A minibinder for an Hpt domain-containing protein

The target is an Hpt domain-containing protein from Eubacteriales.

Target sequence: MEIKINEDAFRGAHTLKGVCQNLSFDRLYEVSHELTELLRDRTGEQPGIPEAMEKVTEVYEMTIEEIKKGL

Starting binder sequence: EEEEEEEEESEIFAFLIILAKQFAKVLFKAQAELQAAAGMSPEARKEIFKSALEDELEGLEELLEEYKDNPKIQKAVKKIAKKTKKIIKQ

This is the structural model for those sequences.
């Protein structure tokens, strides 16, 4: 199993997690962390990745709405 | 059919990576610029935020073009873009 695909996936999710940690978006951080861990070293069992990303997307949109409301 | 489905799933994983990076870029830009705009009027801060979301829409359009032959990706990106456009216009 090549790690290149997992490396690219890890970098994307890890970047989002890092930004959320720095900006204190706690809920988005948690779901991004879950996605990062699913991507870290998956060799063939990745049935939860689309669901994890869907959760990330949903919480991201909620975070964006919260930022707008606080303007 | 099964090979086509597996290739589509692999393409979806690549798309998810790019999407996560896009979200990170938008959040970082929005927060950094709004933080620098502390003390500005609410209207000025709303324009800064809108600009960051317009950048998101540009990235989503690139994804629509890149993955134009993948119906699952098309549907997901269009749903996100529709929500983002609503947030901009509120």
């Amino acid at each position: 199993m090549e790690i290149k695909i997992n490396e690219d996936a890890f970098r994307g999710a890890h970047t989002l997690k890092g930004v959320c940690q720095n900006l204190s978006f706690d809920r988005l951080y948690e779901v991004s962390h879950e996605l990062t861990e699913l991507l870290r070293d998956r060799t063939g069992e990745q049935p939860g990745i689309p669901e994890a990303m869907e959760k990330v997307t949903e919480v991201y949109e909620m975070t964006i709405e919260e930022i707008k409301k606080g303007l | 059919e099964e090979e086509e489905e597996e290739e589509e799933e692999s393409e979806i994983f690549a798309f998810l990576i790019i999407l996560a990076k896009q979200f990170a870029k938008v959040l970082f830009k929005a927060q950094a610029e709004l933080q620098a705009a502390a003390g500005m009027s609410p209207e000025a801060r709303k324009e800064i935020f809108k600009s960051a979301l317009e950048d998101e829409l540009e990235g989503l359009e690139e994804l629509l073009e890149e993955y134009k032959d993948n119906p699952k990706i098309q549907k997901a990106v269009k749903k996100i873009a529709k929500k983002t456009k609503k947030i901009i216009k509120q």

Every structure described here, and every gain, loss or tie in binding, was computed rather than measured.

Design 1. With Ile17 to Thr, Phe23 to Ile and Gln31 to His in its first helix, the binder was predicted to hold the target less firmly. The variant could not be placed reliably, and the starting design remained the current lead. Originally, Ile17 had met target Asp8 and Ala9, Gln31 had met target Leu23, and Phe23 had spanned target Leu16, Met53, Val56, Thr57 and Tyr60.

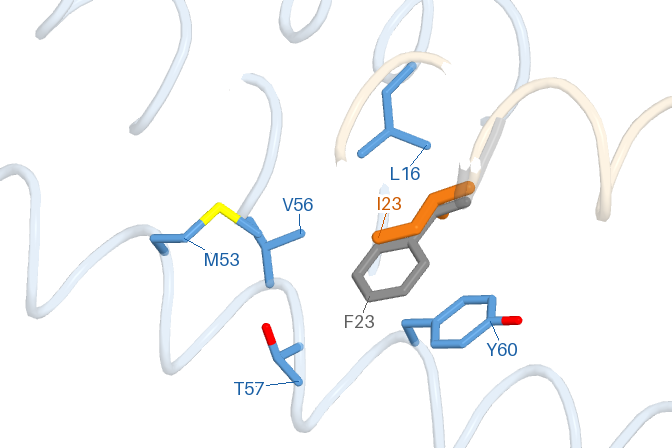
Phe23 to Ile near target Leu16, Met53 and Tyr60, with the old side chain gray, the new one orange and target residues blue. Only one of the repeated predictions is pictured each time, with dashes for its possible hydrogen bonds; the text goes by what most predictions agree on, which may be fewer bonds.

Design 2. It would seem from the modelling that Leu16 to Val and Ala20 to Ser, both in the first helix, left affinity higher. Val16 kept the contact with target Met53 and added target Ala9. Where Ala20 had only grazed the surface, Ser20 settled against target Gly12 and Leu16 and hydrogen-bonded to the Gly12 backbone. Glycine leaves its backbone accessible, which may suit a small hydroxyl-bearing partner. Both swaps entered the current lead, their separate contributions unknown.

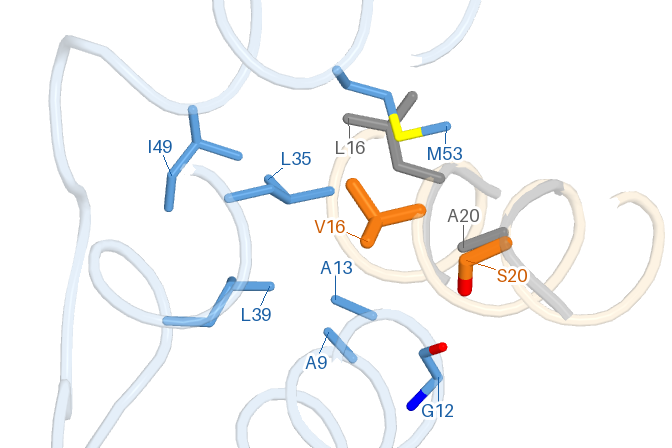
Leu16 to Val and Ala20 to Ser near target Ala9, Gly12 and Met53.

Design 3. The mutant combining Phe23 to Ile with Pro42 to Arg was expected to bind far less avidly than the current lead. Arg42, in the second helix, gained a hydrogen bond to the backbone of target Leu71. Ile23, however, kept only target Leu16 and Tyr60, giving up Val56 and Thr57, and binder Ser20 lost its hydrogen bond. Neither swap was kept.

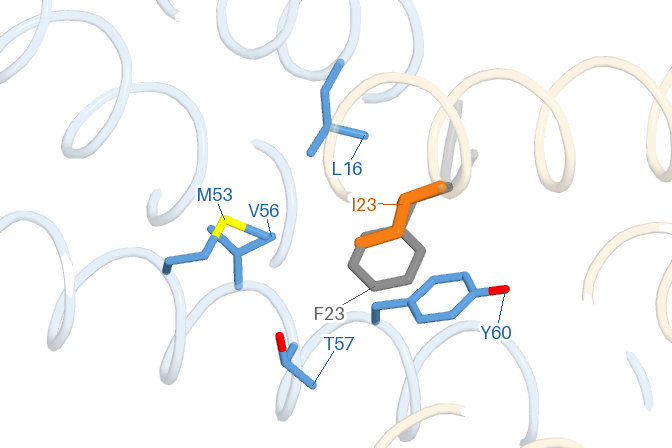
Phe23 to Ile among target Leu16, Val56, Thr57 and Tyr60.

Design 4. Phe23 to Ile alone was predicted to be strongly unfavorable for binding. No dependable arrangement of the complex emerged, and the swap was dropped. Both side chains are hydrophobic, so the likely difference was shape: a short, branched isoleucine covers less surface than a flat aromatic ring.

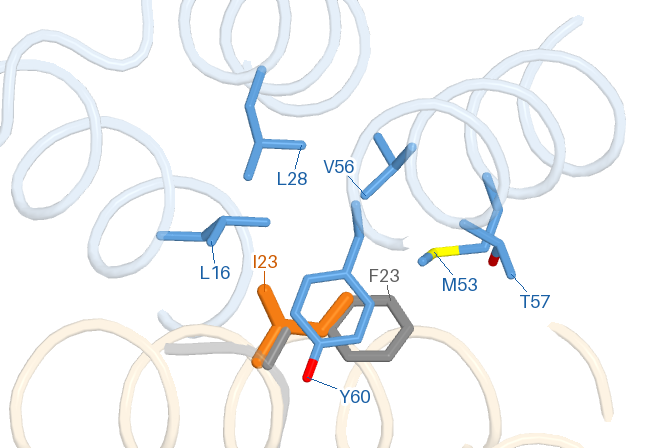
Phe23 to Ile beside target Leu16, Leu28, Val56 and Tyr60.

Design 5. The computed effect of Phe13 to Leu on binding was detrimental. In the first helix, the ring had touched target Ile5, Asn6, Ala9, Leu39 and Ile49, whereas leucine reached only Ala9. Binder Ser20 also lost its hydrogen bond. Leucine was probably too small for this largely nonpolar patch, and Phe13 stayed.

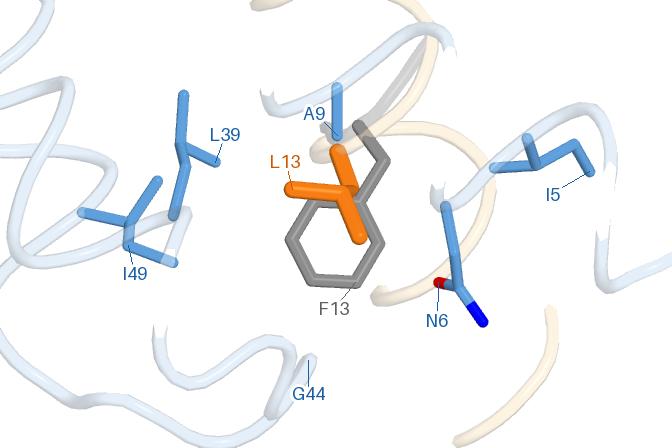
Phe13 to Leu near target Ile5, Ala9, Leu39 and Ile49.

Design 6. With Phe13 to Met, Gln31 to Leu and Arg45 to Ile, the modelled binder held the target far less firmly. Its position was too uncertain to read new contacts. Gln31 had rested on target Leu23, and Arg45, in the second helix, had skimmed target Leu71. Removing the Phe13 ring was a plausible cause, though not isolated, and all three swaps were discarded.

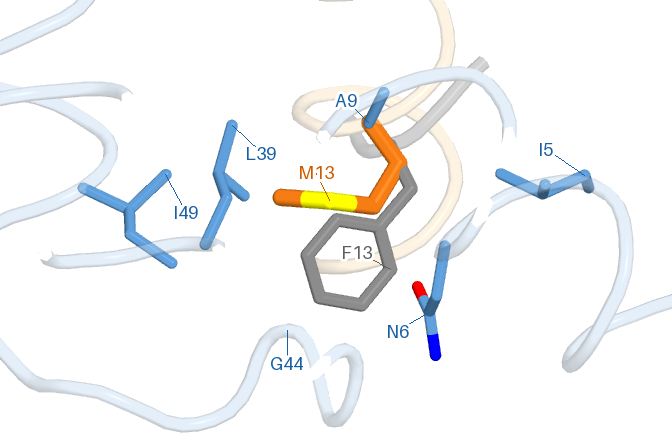
Phe13 to Met near target Ile5, Asn6, Leu39 and Ile49.

Design 7. Ala14 to Ile, Phe28 to Val and Pro42 to Arg together appeared to raise predicted affinity. In the first helix, Ile14 reached target Ile5 where alanine had made no lasting contact, and Val28 nestled against target Val19, which the bulkier ring had only brushed. Arg42 lay against target Leu71, and binder Lys83 gained a salt bridge to target Glu61. Closer nonpolar fit may explain the gain, but no single swap could be credited. All three joined the current lead.

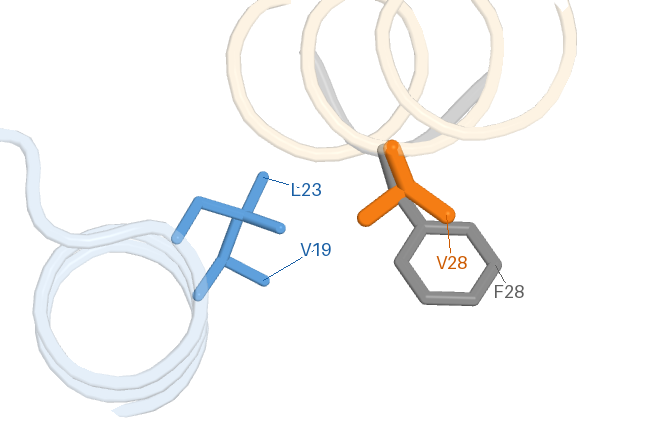
Phe28 to Val beside target Val19 and Leu23.

Design 8. The mutant carrying Gln31 to Arg, Leu34 to Phe and Leu53 to Val was expected to bind much less avidly than the current lead. Arg31 added a hydrogen bond to the backbone of target Leu23, and Phe34 touched target Gly70 as well as Leu71. In the second helix, though, Val53 and the unchanged Phe49 both lost target Ile64, while Glu56 lost its hydrogen bond to target Tyr60. Loosening of that helix probably outweighed the additions, and the swaps were rejected.

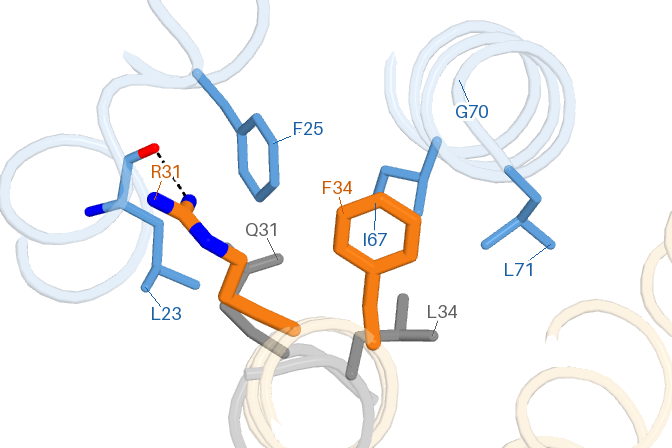
Leu34 to Phe and Gln31 to Arg near target Leu23, Gly70 and Leu71.

Design 9. Leu27 to Lys with Glu56 to Lys was computed to be highly unfavorable for binding. No trustworthy complex was obtained, and neither swap was retained. From the first helix, Leu27 had lain against target Phe25 and Tyr60, and Glu56 had hydrogen-bonded to that same tyrosine. Burying a charge among aromatic rings could be costly, as could losing the carboxylate.

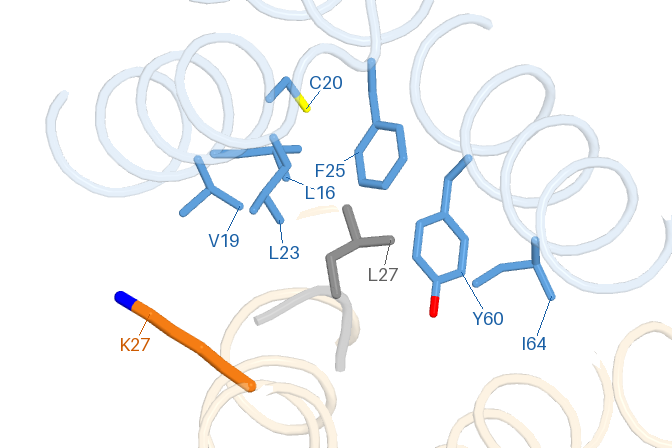
Leu27 to Lys, laid onto the earlier design's pose, near target Phe25 and Tyr60.

Design 10. The predicted effect of Phe13 to Tyr with Glu56 to Gln was roughly neutral. Tyr13 kept most of the ring's contacts, lost target Ile49 and hydrogen-bonded to the backbone of target Gly44 and Glu45. Gln56 still bonded to target Tyr60. An aromatic ring and a hydrogen-bonding group thus seemed sufficient at these respective positions, but the current lead was unchanged.

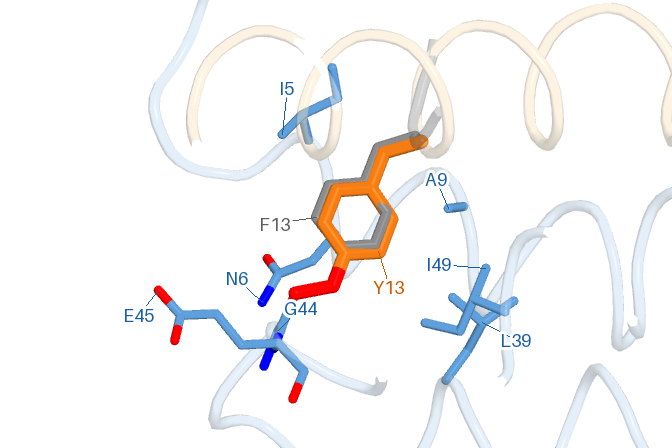
Phe13 to Tyr near target Leu39, Gly44, Glu45 and Ile49.

Design 11. With Ile17 to Thr, Phe23 to Ile and Lys46 to Leu, the binder was predicted to hold the target about as firmly. Ile23 again gave up target Val56 and Thr57. Thr17 hydrogen-bonded to the backbone of target Ala9, and Leu46, in the second helix, touched target Lys68 in addition to Leu71. These gains may have offset the missing ring, although the contacts did not establish that. None of the swaps was adopted.

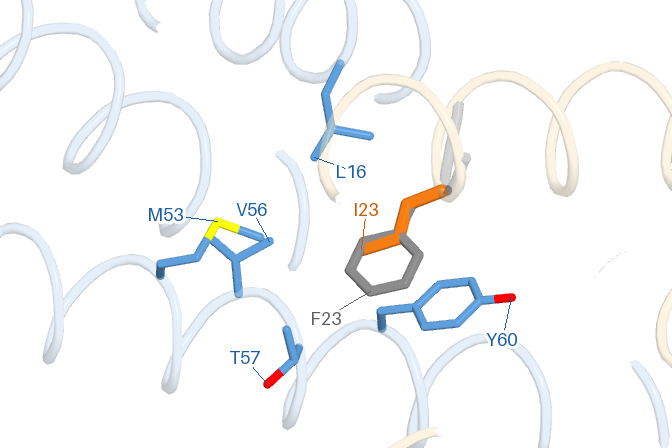
Phe23 to Ile facing target Leu16, Val56, Thr57 and Tyr60.

Design 12. It would seem that Val28 to Tyr left computed affinity far lower. Like the original phenylalanine, tyrosine made only glancing contact with target Val19 and Leu23. Elsewhere, binder Ile14 lost target Ile5, and binder Ile88 lost a backbone hydrogen bond to target Lys68. An aromatic ring apparently fitted this spot less well than the compact valine, which stayed.

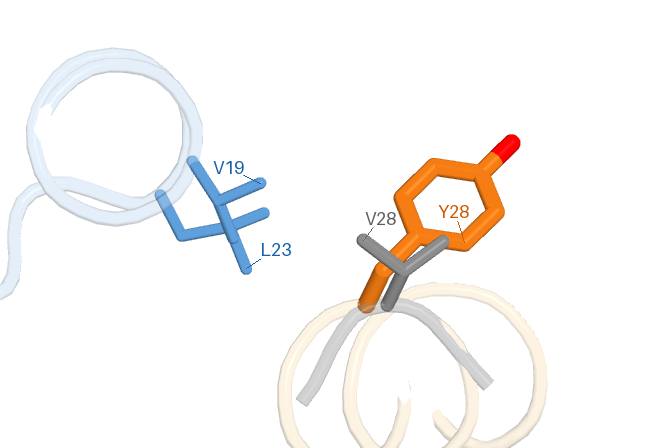
Val28 to Tyr beside target Val19 and Leu23.

Design 13. The Gln31 to Ser mutant was expected to bind much as the current lead did. Serine still touched target Leu23, suggesting that the length of glutamine was dispensable. The swap was not carried forward.

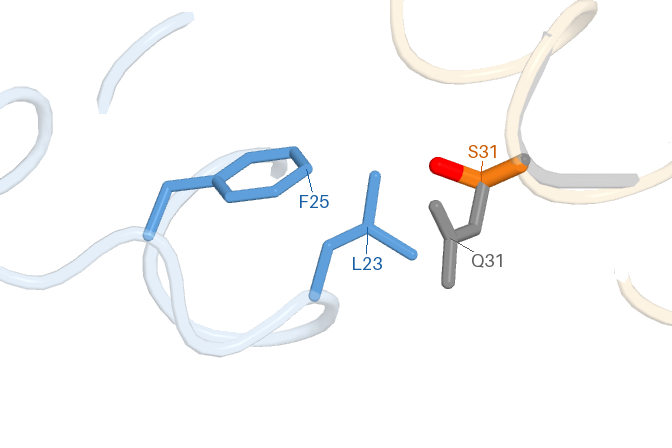
Gln31 to Ser near target Leu23 and Phe25.

Design 14. Phe23 to Ile, now alone on the current lead, was predicted to be very unfavorable for binding. Target Val56 and Thr57 were again uncovered, and binder Glu56 lost its hold on target Tyr60, hinting that the ring also supported neighboring contacts. A new salt bridge from binder Lys79 to target Glu54 did not make up the difference, and Phe23 remained.

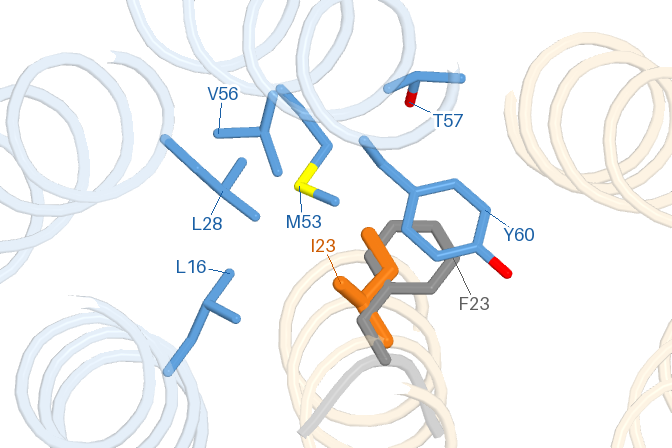
Phe23 to Ile amid target Leu16, Met53, Val56 and Tyr60.

Design 15. The modelled effect of Val26 to Thr on binding was favorable. This first-helix swap exchanged a methyl group for a hydroxyl, yet both residues only grazed target Tyr60. Binder Val16 gained target Leu35, and Lys83 lost its salt bridge to target Glu61, but both shifts had also accompanied the neutral design 13. The contacts therefore left the gain unexplained. Thr26 entered the current lead.

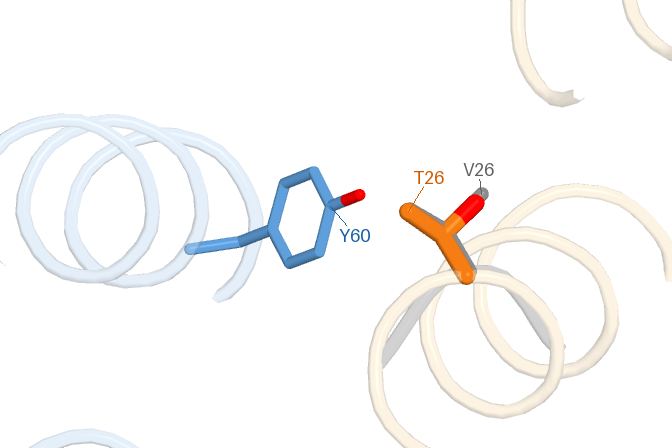
Val26 to Thr beside target Tyr60.

Design 16. With Ala76 to Ile, the binder was computed to hold the target about as firmly. Neither residue at this third-helix position made lasting contact with the target, so the extra bulk presumably had nothing to meet. Ala76 stayed.

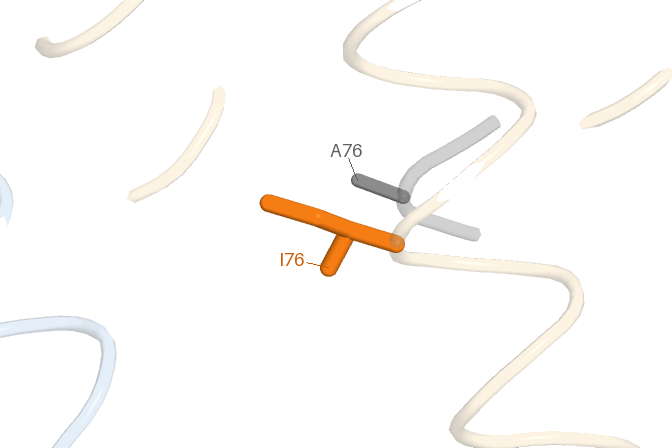
Ala76 to Ile, with no target residue close enough to be drawn.

Design 17. Glu5 to Ala, Lys46 to Leu and Thr84 to Ile seemed to leave predicted affinity about where it was. Position 5 stayed clear of the target, and Ile84, in the third helix, merely brushed target Tyr60. Leu46 again added target Lys68, while binder Ile88 lost its backbone hydrogen bond to that residue, perhaps an even trade. The swaps were set aside.

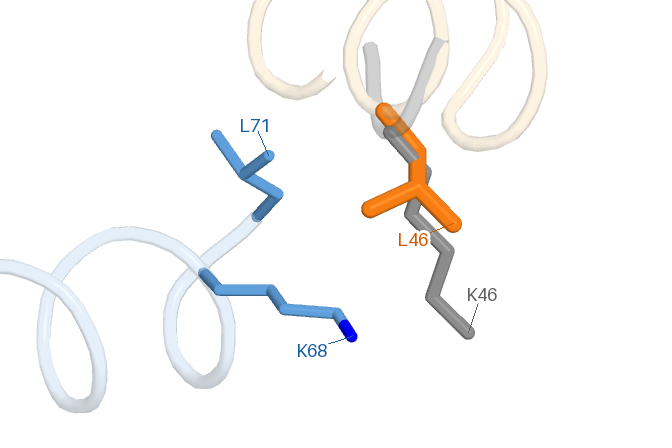
Lys46 to Leu near target Lys68 and Leu71.

Design 18. The mutant with Ile12 to Met and Ile17 to Thr was expected to bind about as avidly as the current lead. In the first helix, Met12 preserved the nonpolar contacts with target Ile49 and Pro50. Thr17 gave up target Ile5 but hydrogen-bonded to the backbone of target Ala9, apparently exchanging packing for a polar contact of similar worth. Neither swap was kept.

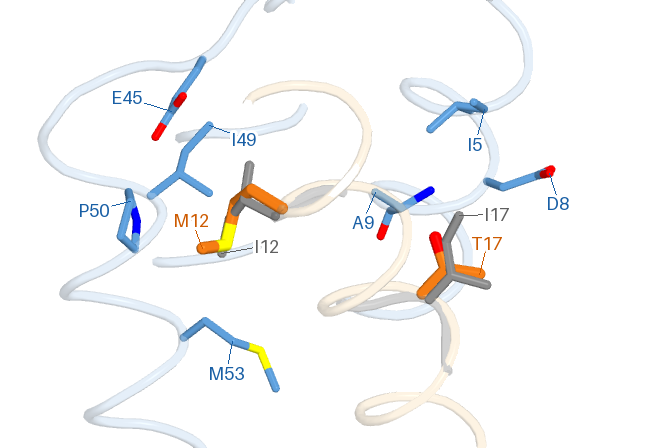
Ile17 to Thr and Ile12 to Met near target Ile5, Ala9, Ile49 and Pro50.

Design 19. Leu27 to Ala with Leu34 to Arg was predicted to be strongly unfavorable for binding. The binder found no convincing position, and both swaps were dropped. Alanine probably left a gap beside target Phe25 and Tyr60, while arginine brought charge to a nonpolar contact with target Leu71. Either could have been responsible.

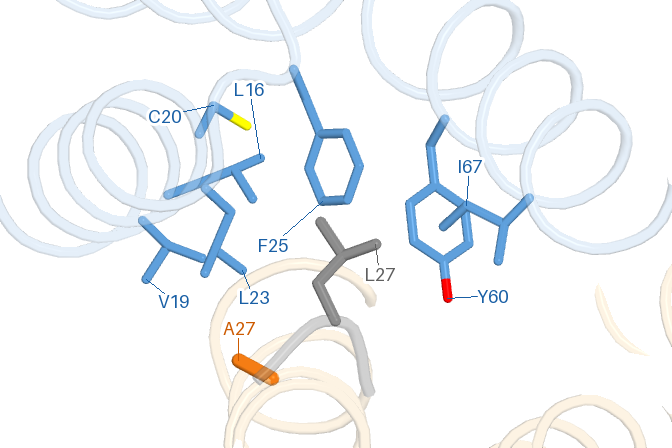
Leu27 to Ala, laid onto the earlier design's pose, near target Phe25 and Tyr60.

Design 15 was the best overall, with a confidently modelled interface and predicted binding far better than at the start. It carried Ala14 to Ile, Leu16 to Val, Ala20 to Ser, Val26 to Thr, Phe28 to Val and Pro42 to Arg.

Final binder sequence: EEEEEEEEESEIFIFVIILSKQFAKTLVKAQAELQAAAGMSREARKEIFKSALEDELEGLEELLEEYKDNPKIQKAVKKIAKKTKKIIKQ

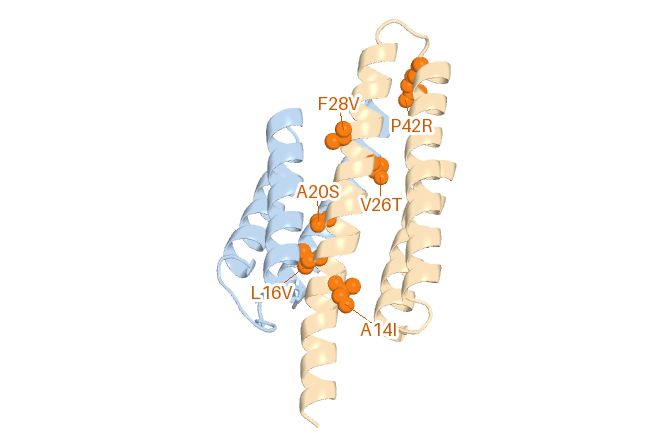
The whole final complex, with the target pale blue, the binder pale orange and side chains that differ from the start as orange spheres.

Against this target, the predictions favored a largely nonpolar first helix with two aromatic anchors: Phe13, or possibly tyrosine, against target Ile5, Ala9 and Leu39, and Phe23 across target Leu16, Val56, Thr57 and Tyr60. Smaller aliphatic replacements were best avoided, although one combination tolerated Ile23. Position 28 instead favored compact valine over tyrosine beside target Val19. Thr26 helped for unclear reasons, while Ile14, Val16, Arg42 and the hydrogen-bonding Ser20 were supported only as parts of groups.

The predictions also favored keeping binder Leu27 against target Phe25 and Tyr60, Leu34 against target Leu71, Phe49 and Leu53 against target Ile64, and a hydrogen-bonding side chain at position 56 for target Tyr60. Designs that shortened or charged those leucines fared poorly, though always with other swaps present. Added polar contacts did not reliably compensate for lost packing, and bulk beyond the target's reach brought no predicted benefit.